Q: A tryptophan on one strand of the target, a zinc ribbon binding domain protein from unclassified Bastillevirinae, lies against helices 3 and 4 of a 94-residue minibinder.

Target: MDMEYYRTKMIECGYIAAEGSPIKCFHCNSKNMEKYNKYYDSAWGLVIFSVRCKDCQKDILTRFYGDWYVLREYKNNVSFTKV

Starting binder: GRELIERLLERLVRKALRGGIDKEEIREVLKEIFRSQGVPDLPSVIEFLVKNLVHLIRKFKKRNGNGNDEKAIKSLVRVVVKIVVTVIRLEKQQ

Predicted complex (target, then binder):
Amino acid sequence: MDMEYYRTKMIECGYIAAEGSPIKCFHCNSKNMEKYNKYYDSAWGLVIFSVRCKDCQKDILTRFYGDWYVLREYKNNVSFTKV
Amino acid sequence: GRELIERLLERLVRKALRGGIDKEEIREVLKEIFRSQGVPDLPSVIEFLVKNLVHLIRKFKKRNGNGNDEKAIKSLVRVVVKIVVTVIRLEKQQ
Repeated sequence: MDMEYYRTKMIECGYIAAEGSPIKCFHCNSKNMEKYNKYYDSAWGLVIFSVRCKDCQKDILTRFYGDWYVLREYKNNVSFTKV
Repeated sequence: GRELIERLLERLVRKALRGGIDKEEIREVLKEIFRSQGVPDLPSVIEFLVKNLVHLIRKFKKRNGNGNDEKAIKSLVRVVVKIVVTVIRLEKQQ
């Protein structure tokens, strides 16, 4: 299953927006999220950051220079057949 | 280790800057890196990195033209290495 298929399903389930940004935590449904693990480069600016839930402290997504990277944990935990 | 990743990615980046972007070569280098780190070279993960690296290299070329500023090239390599290493760590955590 490719990343675009998982991304589409994550949008349908309300965990991420159409542009890939996180909407709510798939662990606890909280909308309280924060950026952390930021990597800055003097020439490139903010290159990498992760998003975690402030309520449960679990990781959500990581962004790599303009693109959101969907964690495999989302891929394994999103049920498409158990509607 | 990390030293192999840095060497392979620096060579790849410098070659892409001098001779143009070769997506197949980028893909093959990334697969070699993943295999050396004991991480499955899943097509979706490799393709994400190929697209991300191509984007960075193209942006570098727009900023620097024919780009021979050694400091700028080292900065691009550092960013590329950090991205690849970080994706590998995320895949190992899963």

What kind of evidence is there?

A: Every structure and binding effect here is computed, and nothing is measured. Each mutant is compared with the working design, the best so far.

Q: On binder helix 4, Lys82 touches target Tyr39, and Ile83 touches target Val47, Ile48 and Phe64. How does K82E with I83Y affect affinity?

A: There is no discernible predicted effect, so neither is kept. Glu82 still meets Tyr39. Tyr83 leaves Val47 and hydrogen-bonds to the backbone of target Tyr65, while binder Asn52 loses its backbone bond to Phe64. Gains and losses may cancel.

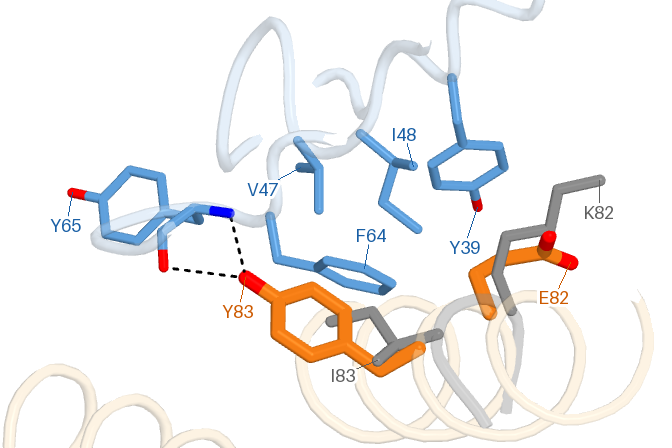
I83Y and K82E near target Tyr39, Phe64 and Tyr65, with old side chains gray, new ones orange and target residues blue. The close-ups each come from a single predicted structure, whose polar contacts are dashed; the text follows the consensus of the predictions, so the two can differ.

Q: Binder Leu56, on helix 3, contacts target Trp44 and Tyr65, and Arg78 forms a salt bridge with target Asp41. Is L56W with R78M better, worse or tied?

A: Worse, as predicted. Met78 cannot keep the bridge. Trp56 reaches target Val47 but may crowd its binder neighbours Leu76 and Val79, which lose Trp44.

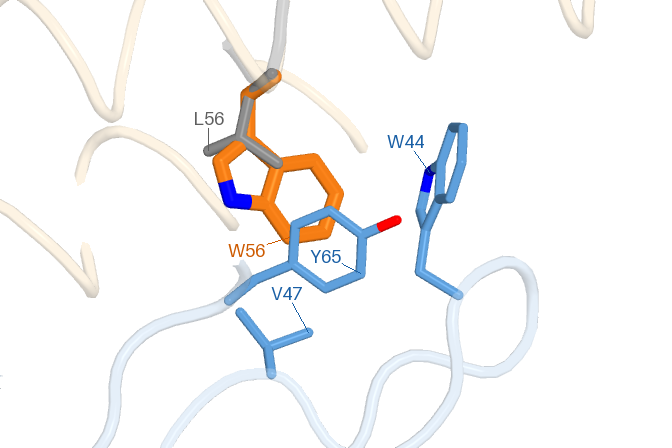
L56W beside target Trp44, Val47 and Tyr65.

Q: Binder Phe60 rests on target Trp44. Does F60R, with R78E at that salt bridge, leave affinity intact?

A: No, predicted affinity drops. Arg60 still meets Trp44, but Glu78 puts a negative charge beside Asp41, probably turning attraction into repulsion.

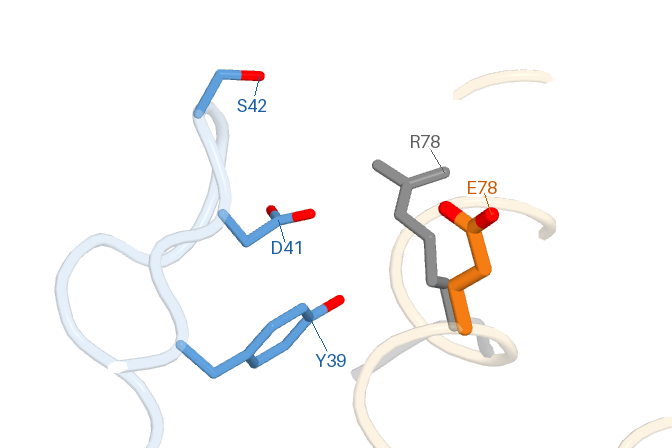
R78E beside target Tyr39, Asp41 and Ser42.

Q: In the binder's loops, Leu42 grazes target Arg72, while Gln94 contacts it and bonds to target Glu73's backbone. Do L42I and Q94R tighten or loosen binding?

A: Seemingly neither, in the model. Ile42 settles against Arg72. Arg94 gains a salt bridge to Glu73, perhaps offset by repulsion from Arg72.

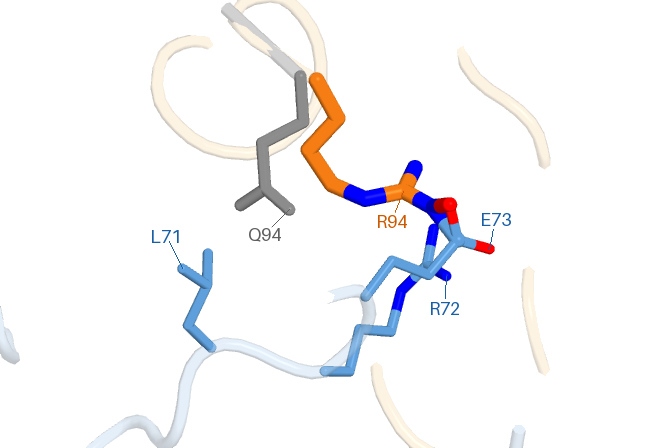
Q94R beside target Arg72 and Glu73.

Q: Binder Ser75 hydrogen-bonds to target Asp41, Val79 touches target Asp41, Trp44 and Val47, and Val87 touches target Phe64 and Tyr69. What do S75D, V79I and V87Y do, along with Q94E beside Arg72?

A: Computed affinity is about the same, though the binder shifts. Ile79 keeps its partners, Tyr87 moves to target Val70, and Asp75 and Glu94 give up hydrogen bonds. The contacts don't explain the tie.

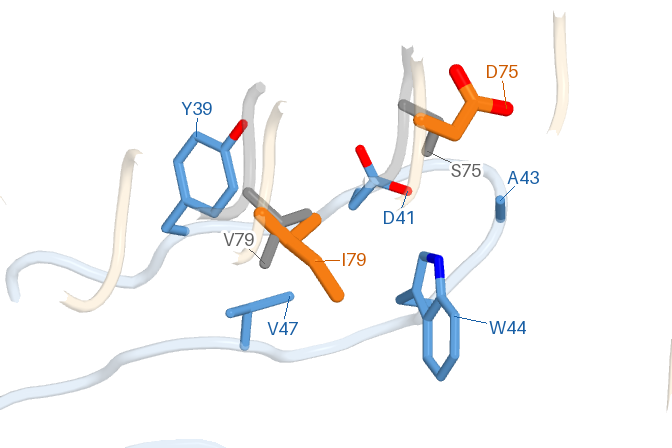
V79I and S75D near target Asp41, Trp44 and Val47.

Q: How would you tag L56M with V87M, where the old side chains touch target Trp44 and Tyr65, and Phe64 and Tyr69, respectively?

A: Better, by prediction, and both enter the working design. The methionines keep the same partners. Their flexible chains may fit aromatic rings more closely, though neither can be credited alone.

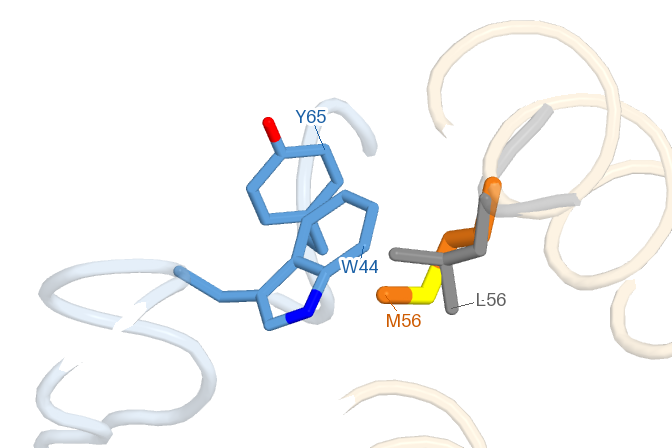
L56M beside target Trp44 and Tyr65.

Q: Binder His55 lies against target Tyr65, and Lys82 against target Tyr39. Does affinity survive H55I with K82F?

A: No, modelled affinity falls. Ile55 adds target Gly66 and Phe82 adds target Ile48, so the extra contacts leave the decline unexplained.

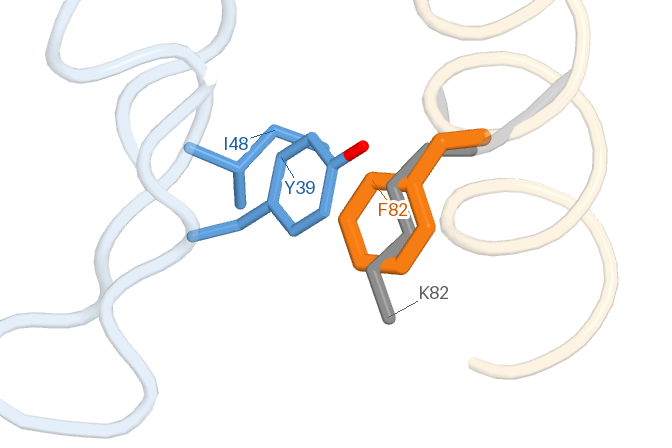
K82F beside target Tyr39 and Ile48.

Q: Binder Ile83 sits on target Val47, Ile48 and Phe64, while Gln93 has no lasting partner. Is binding tighter or looser with I83W and Q93N?

A: Much looser, by the look of the prediction. Trp83 trades Val47 for target Tyr65, which binder Asn52 and His55 lose. Tyrosine is tolerated here in the earlier mutant, so the larger indole may exceed the available room.

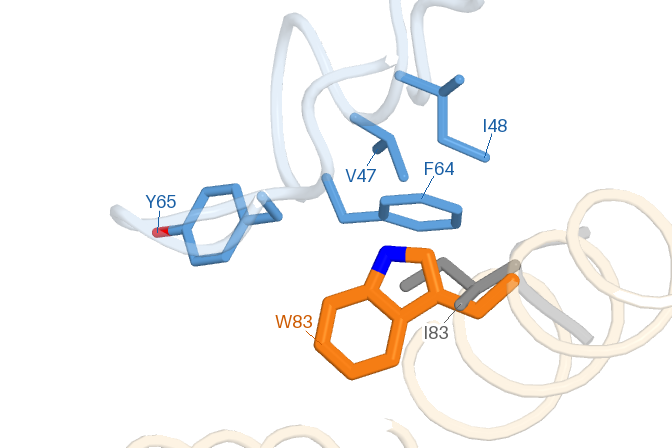
I83W among target Val47, Ile48, Phe64 and Tyr65.

Q: What is the effect of K82I and Q94K, replacing residues that touch target Tyr39 and Arg72, respectively?

A: Predicted affinity decreases. Ile82 keeps Tyr39. Lys94 brings positive charge near Arg72, probably at a cost, since it lacks the compensating salt bridge that arginine makes there.

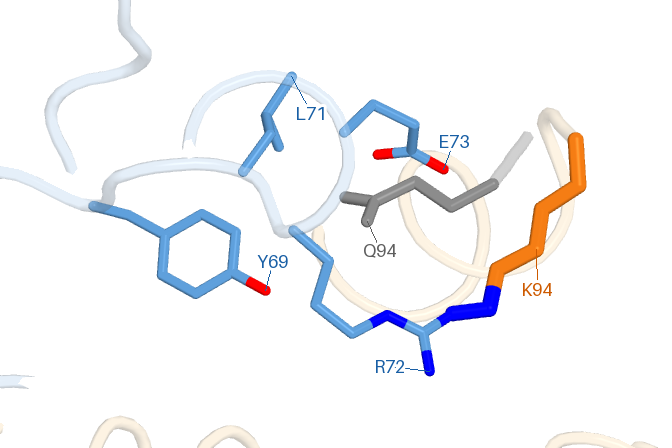
Q94K near target Arg72 and Glu73.

Q: Binder Ser75 now hydrogen-bonds to target Asp41 and Trp44, and Val85 makes no stable contact. Better, worse or tie for S75R with V85M?

A: Better in the model, and both are carried forward. Arg75 only brushes target Ser42 and Ala43, and Met85 stays off the interface, so these contacts offer no clear reason.

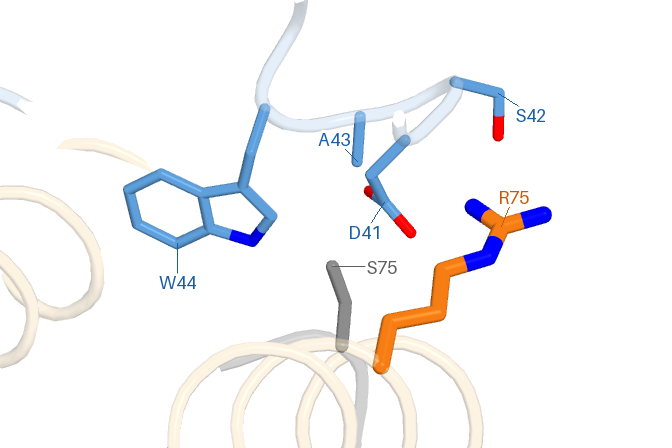
S75R near target Asp41, Ser42, Ala43 and Trp44.

Q: Binder Phe48 and Asn52 now touch target Trp68, with Asn52 also bonding to target Tyr65's backbone. Leu90 meets target Thr62, Phe64 and Arg72, and Lys92 has no regular partner. Do F48N, N52L, L90Q and K92R leave affinity unchanged?

A: No, predicted affinity actually increases, and all are kept. Asn48 retains Trp68 and hydrogen-bonds to target Ser79 and Thr81. Leu52 lies against Tyr65 and Trp68, Gln90 bonds to Thr62, and Arg92 remains free. Matching amides to hydroxyls and leucine to rings plausibly helps, but no substitution is isolated.

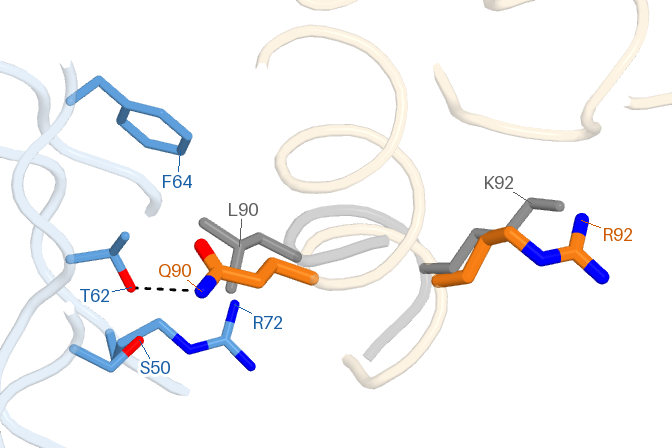
L90Q and K92R, with target Thr62, Phe64 and Arg72.

Q: Binder Met56 touches target Trp44 and Tyr65, and Thr86 touches target Ile48 and Phe64. With M56L and T86V, is binding tightened or loosened?

A: Greatly loosened, the model suggests. Both positions keep their partners, but binder Arg75 loses the salt bridge to target Asp41 that it makes in the current working design. Branched leucine may fit less well and disturb that region.

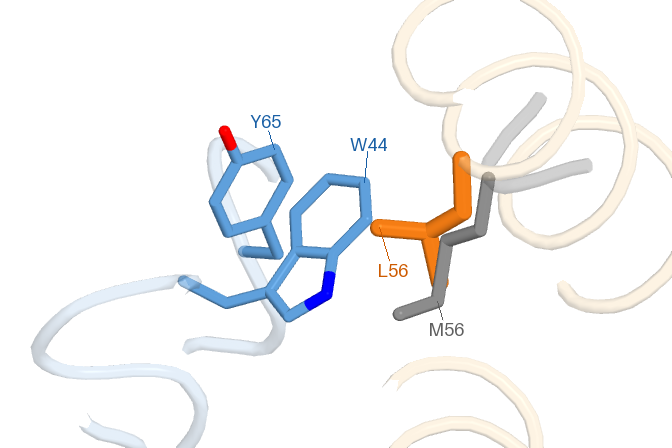
M56L beside target Trp44 and Tyr65.

Q: And what does M56L do alongside N48M, where asparagine meets target Trp68, Ser79 and Thr81?

A: Computed affinity decreases sharply. Met48 exchanges those partners for target Val70, forfeiting the hydrogen bonds, and binder Arg75 again loses its bridge. Both mutants with M56L fare badly, which implicates it without isolating it.

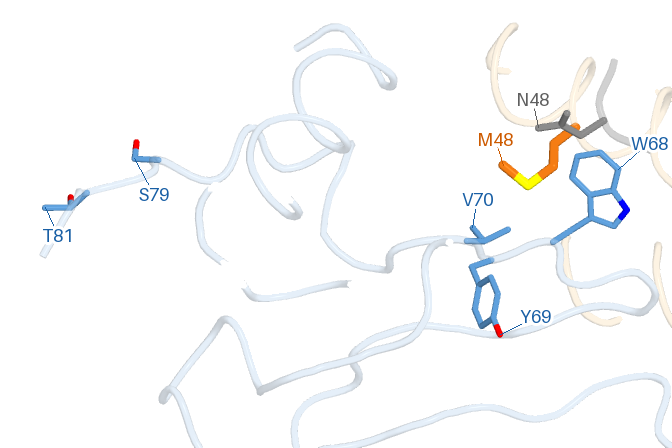
N48M near target Trp68, Val70, Ser79 and Thr81.

Q: Binder Arg75 pairs with target Asp41, Leu76 and Val79 touch target Trp44, and Gln90 bonds to target Thr62. Which tag fits R75L, L76F, V79F and Q90V together?

A: Far worse, by prediction. The binder cannot be placed reliably, so its new contacts are unknown. Losing polar partners and crowding Trp44 are both possible causes.

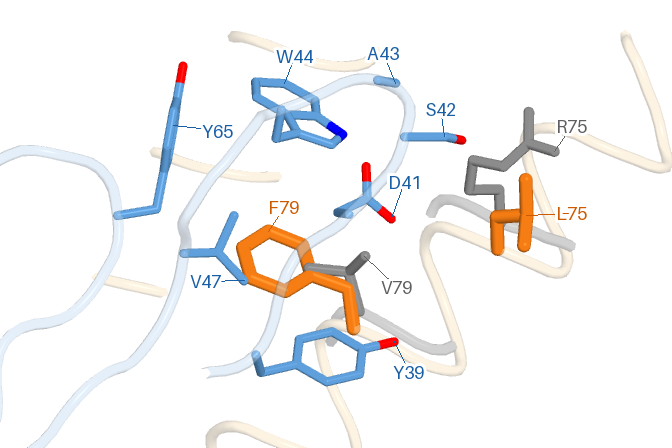
V79F and R75L, with target Asp41, Trp44 and Val47.

Q: Binder Leu49 contacts target Trp68, and His55 contacts target Tyr65 and Val83. Is affinity preserved with L49I and H55W?

A: No, it is predicted to drop steeply. The binder shifts, Ile49 loses Trp68, and Trp55 keeps Tyr65 but swaps Val83 for target Gly66. The altered shapes may unseat helix 3.

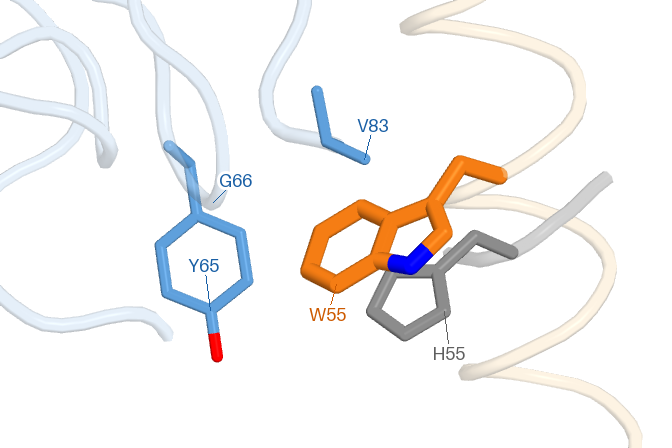
H55W beside target Tyr65, Gly66 and Val83.

Q: Binder Phe60, Arg75 and Lys82 meet target Trp44, Asp41 and Tyr39, respectively, and Met87 meets target Phe64 and Val70. Do F60W, R75K, K82F and M87W tighten or loosen binding?

A: They loosen it greatly, as modelled. The new aromatics keep those partners, but Lys75 turns from Asp41 to target Ser42 and Ala43. Binder Leu49 loses target Trp68, and Leu52 loses target Tyr65. Added bulk and the missing bridge may both contribute.

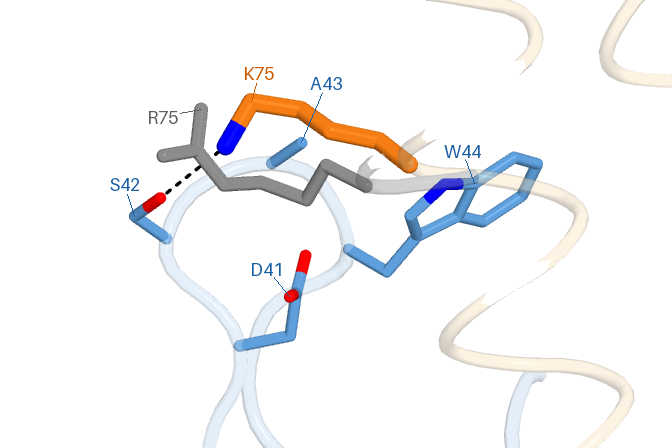
R75K near target Asp41, Ser42 and Ala43.

Q: Which design comes out best overall?

A: The one carrying F48N, N52L, L56M, S75R, V85M, V87M, L90Q and K92R. It is predicted to bind far better than the start, with a confidently modelled interface.

Final binder: GRELIERLLERLVRKALRGGIDKEEIREVLKEIFRSQGVPDLPSVIENLVKLLVHMIRKFKKRNGNGNDEKAIKRLVRVVVKIVMTMIRQERQQ

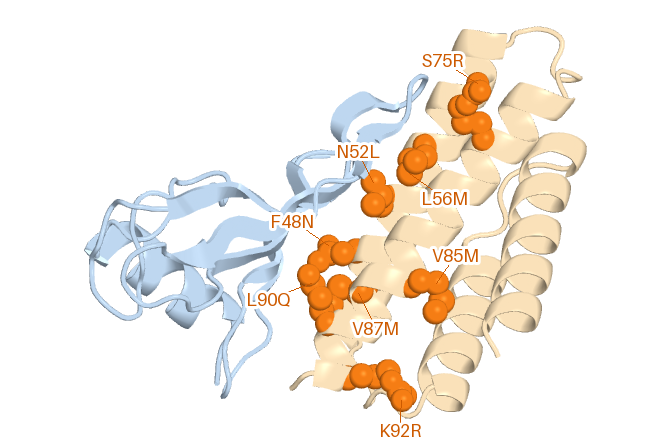
The final complex, with the target pale blue, the binder pale orange and side chains that differ from the start as orange spheres.

Q: What does this target want from a binder?

A: The predictions favor mostly medium-sized hydrophobic side chains against its aromatic rings: binder Met56, Phe60, Leu76 and Val79 around target Trp44, binder Leu49 and Leu52 on target Trp68, and binder Ile83 and Met87 on target Phe64.

Around that core they favor polar partners: amides at binder positions 48 and 90 for the target's hydroxyls, and arginines at 75 and 78 near target Asp41.

They disfavor tryptophan at binder positions 55, 56 and 83, an acid at 78, and uncompensated positive charge beside target Arg72. Because the substitutions come in groups, each single-position preference remains an inference.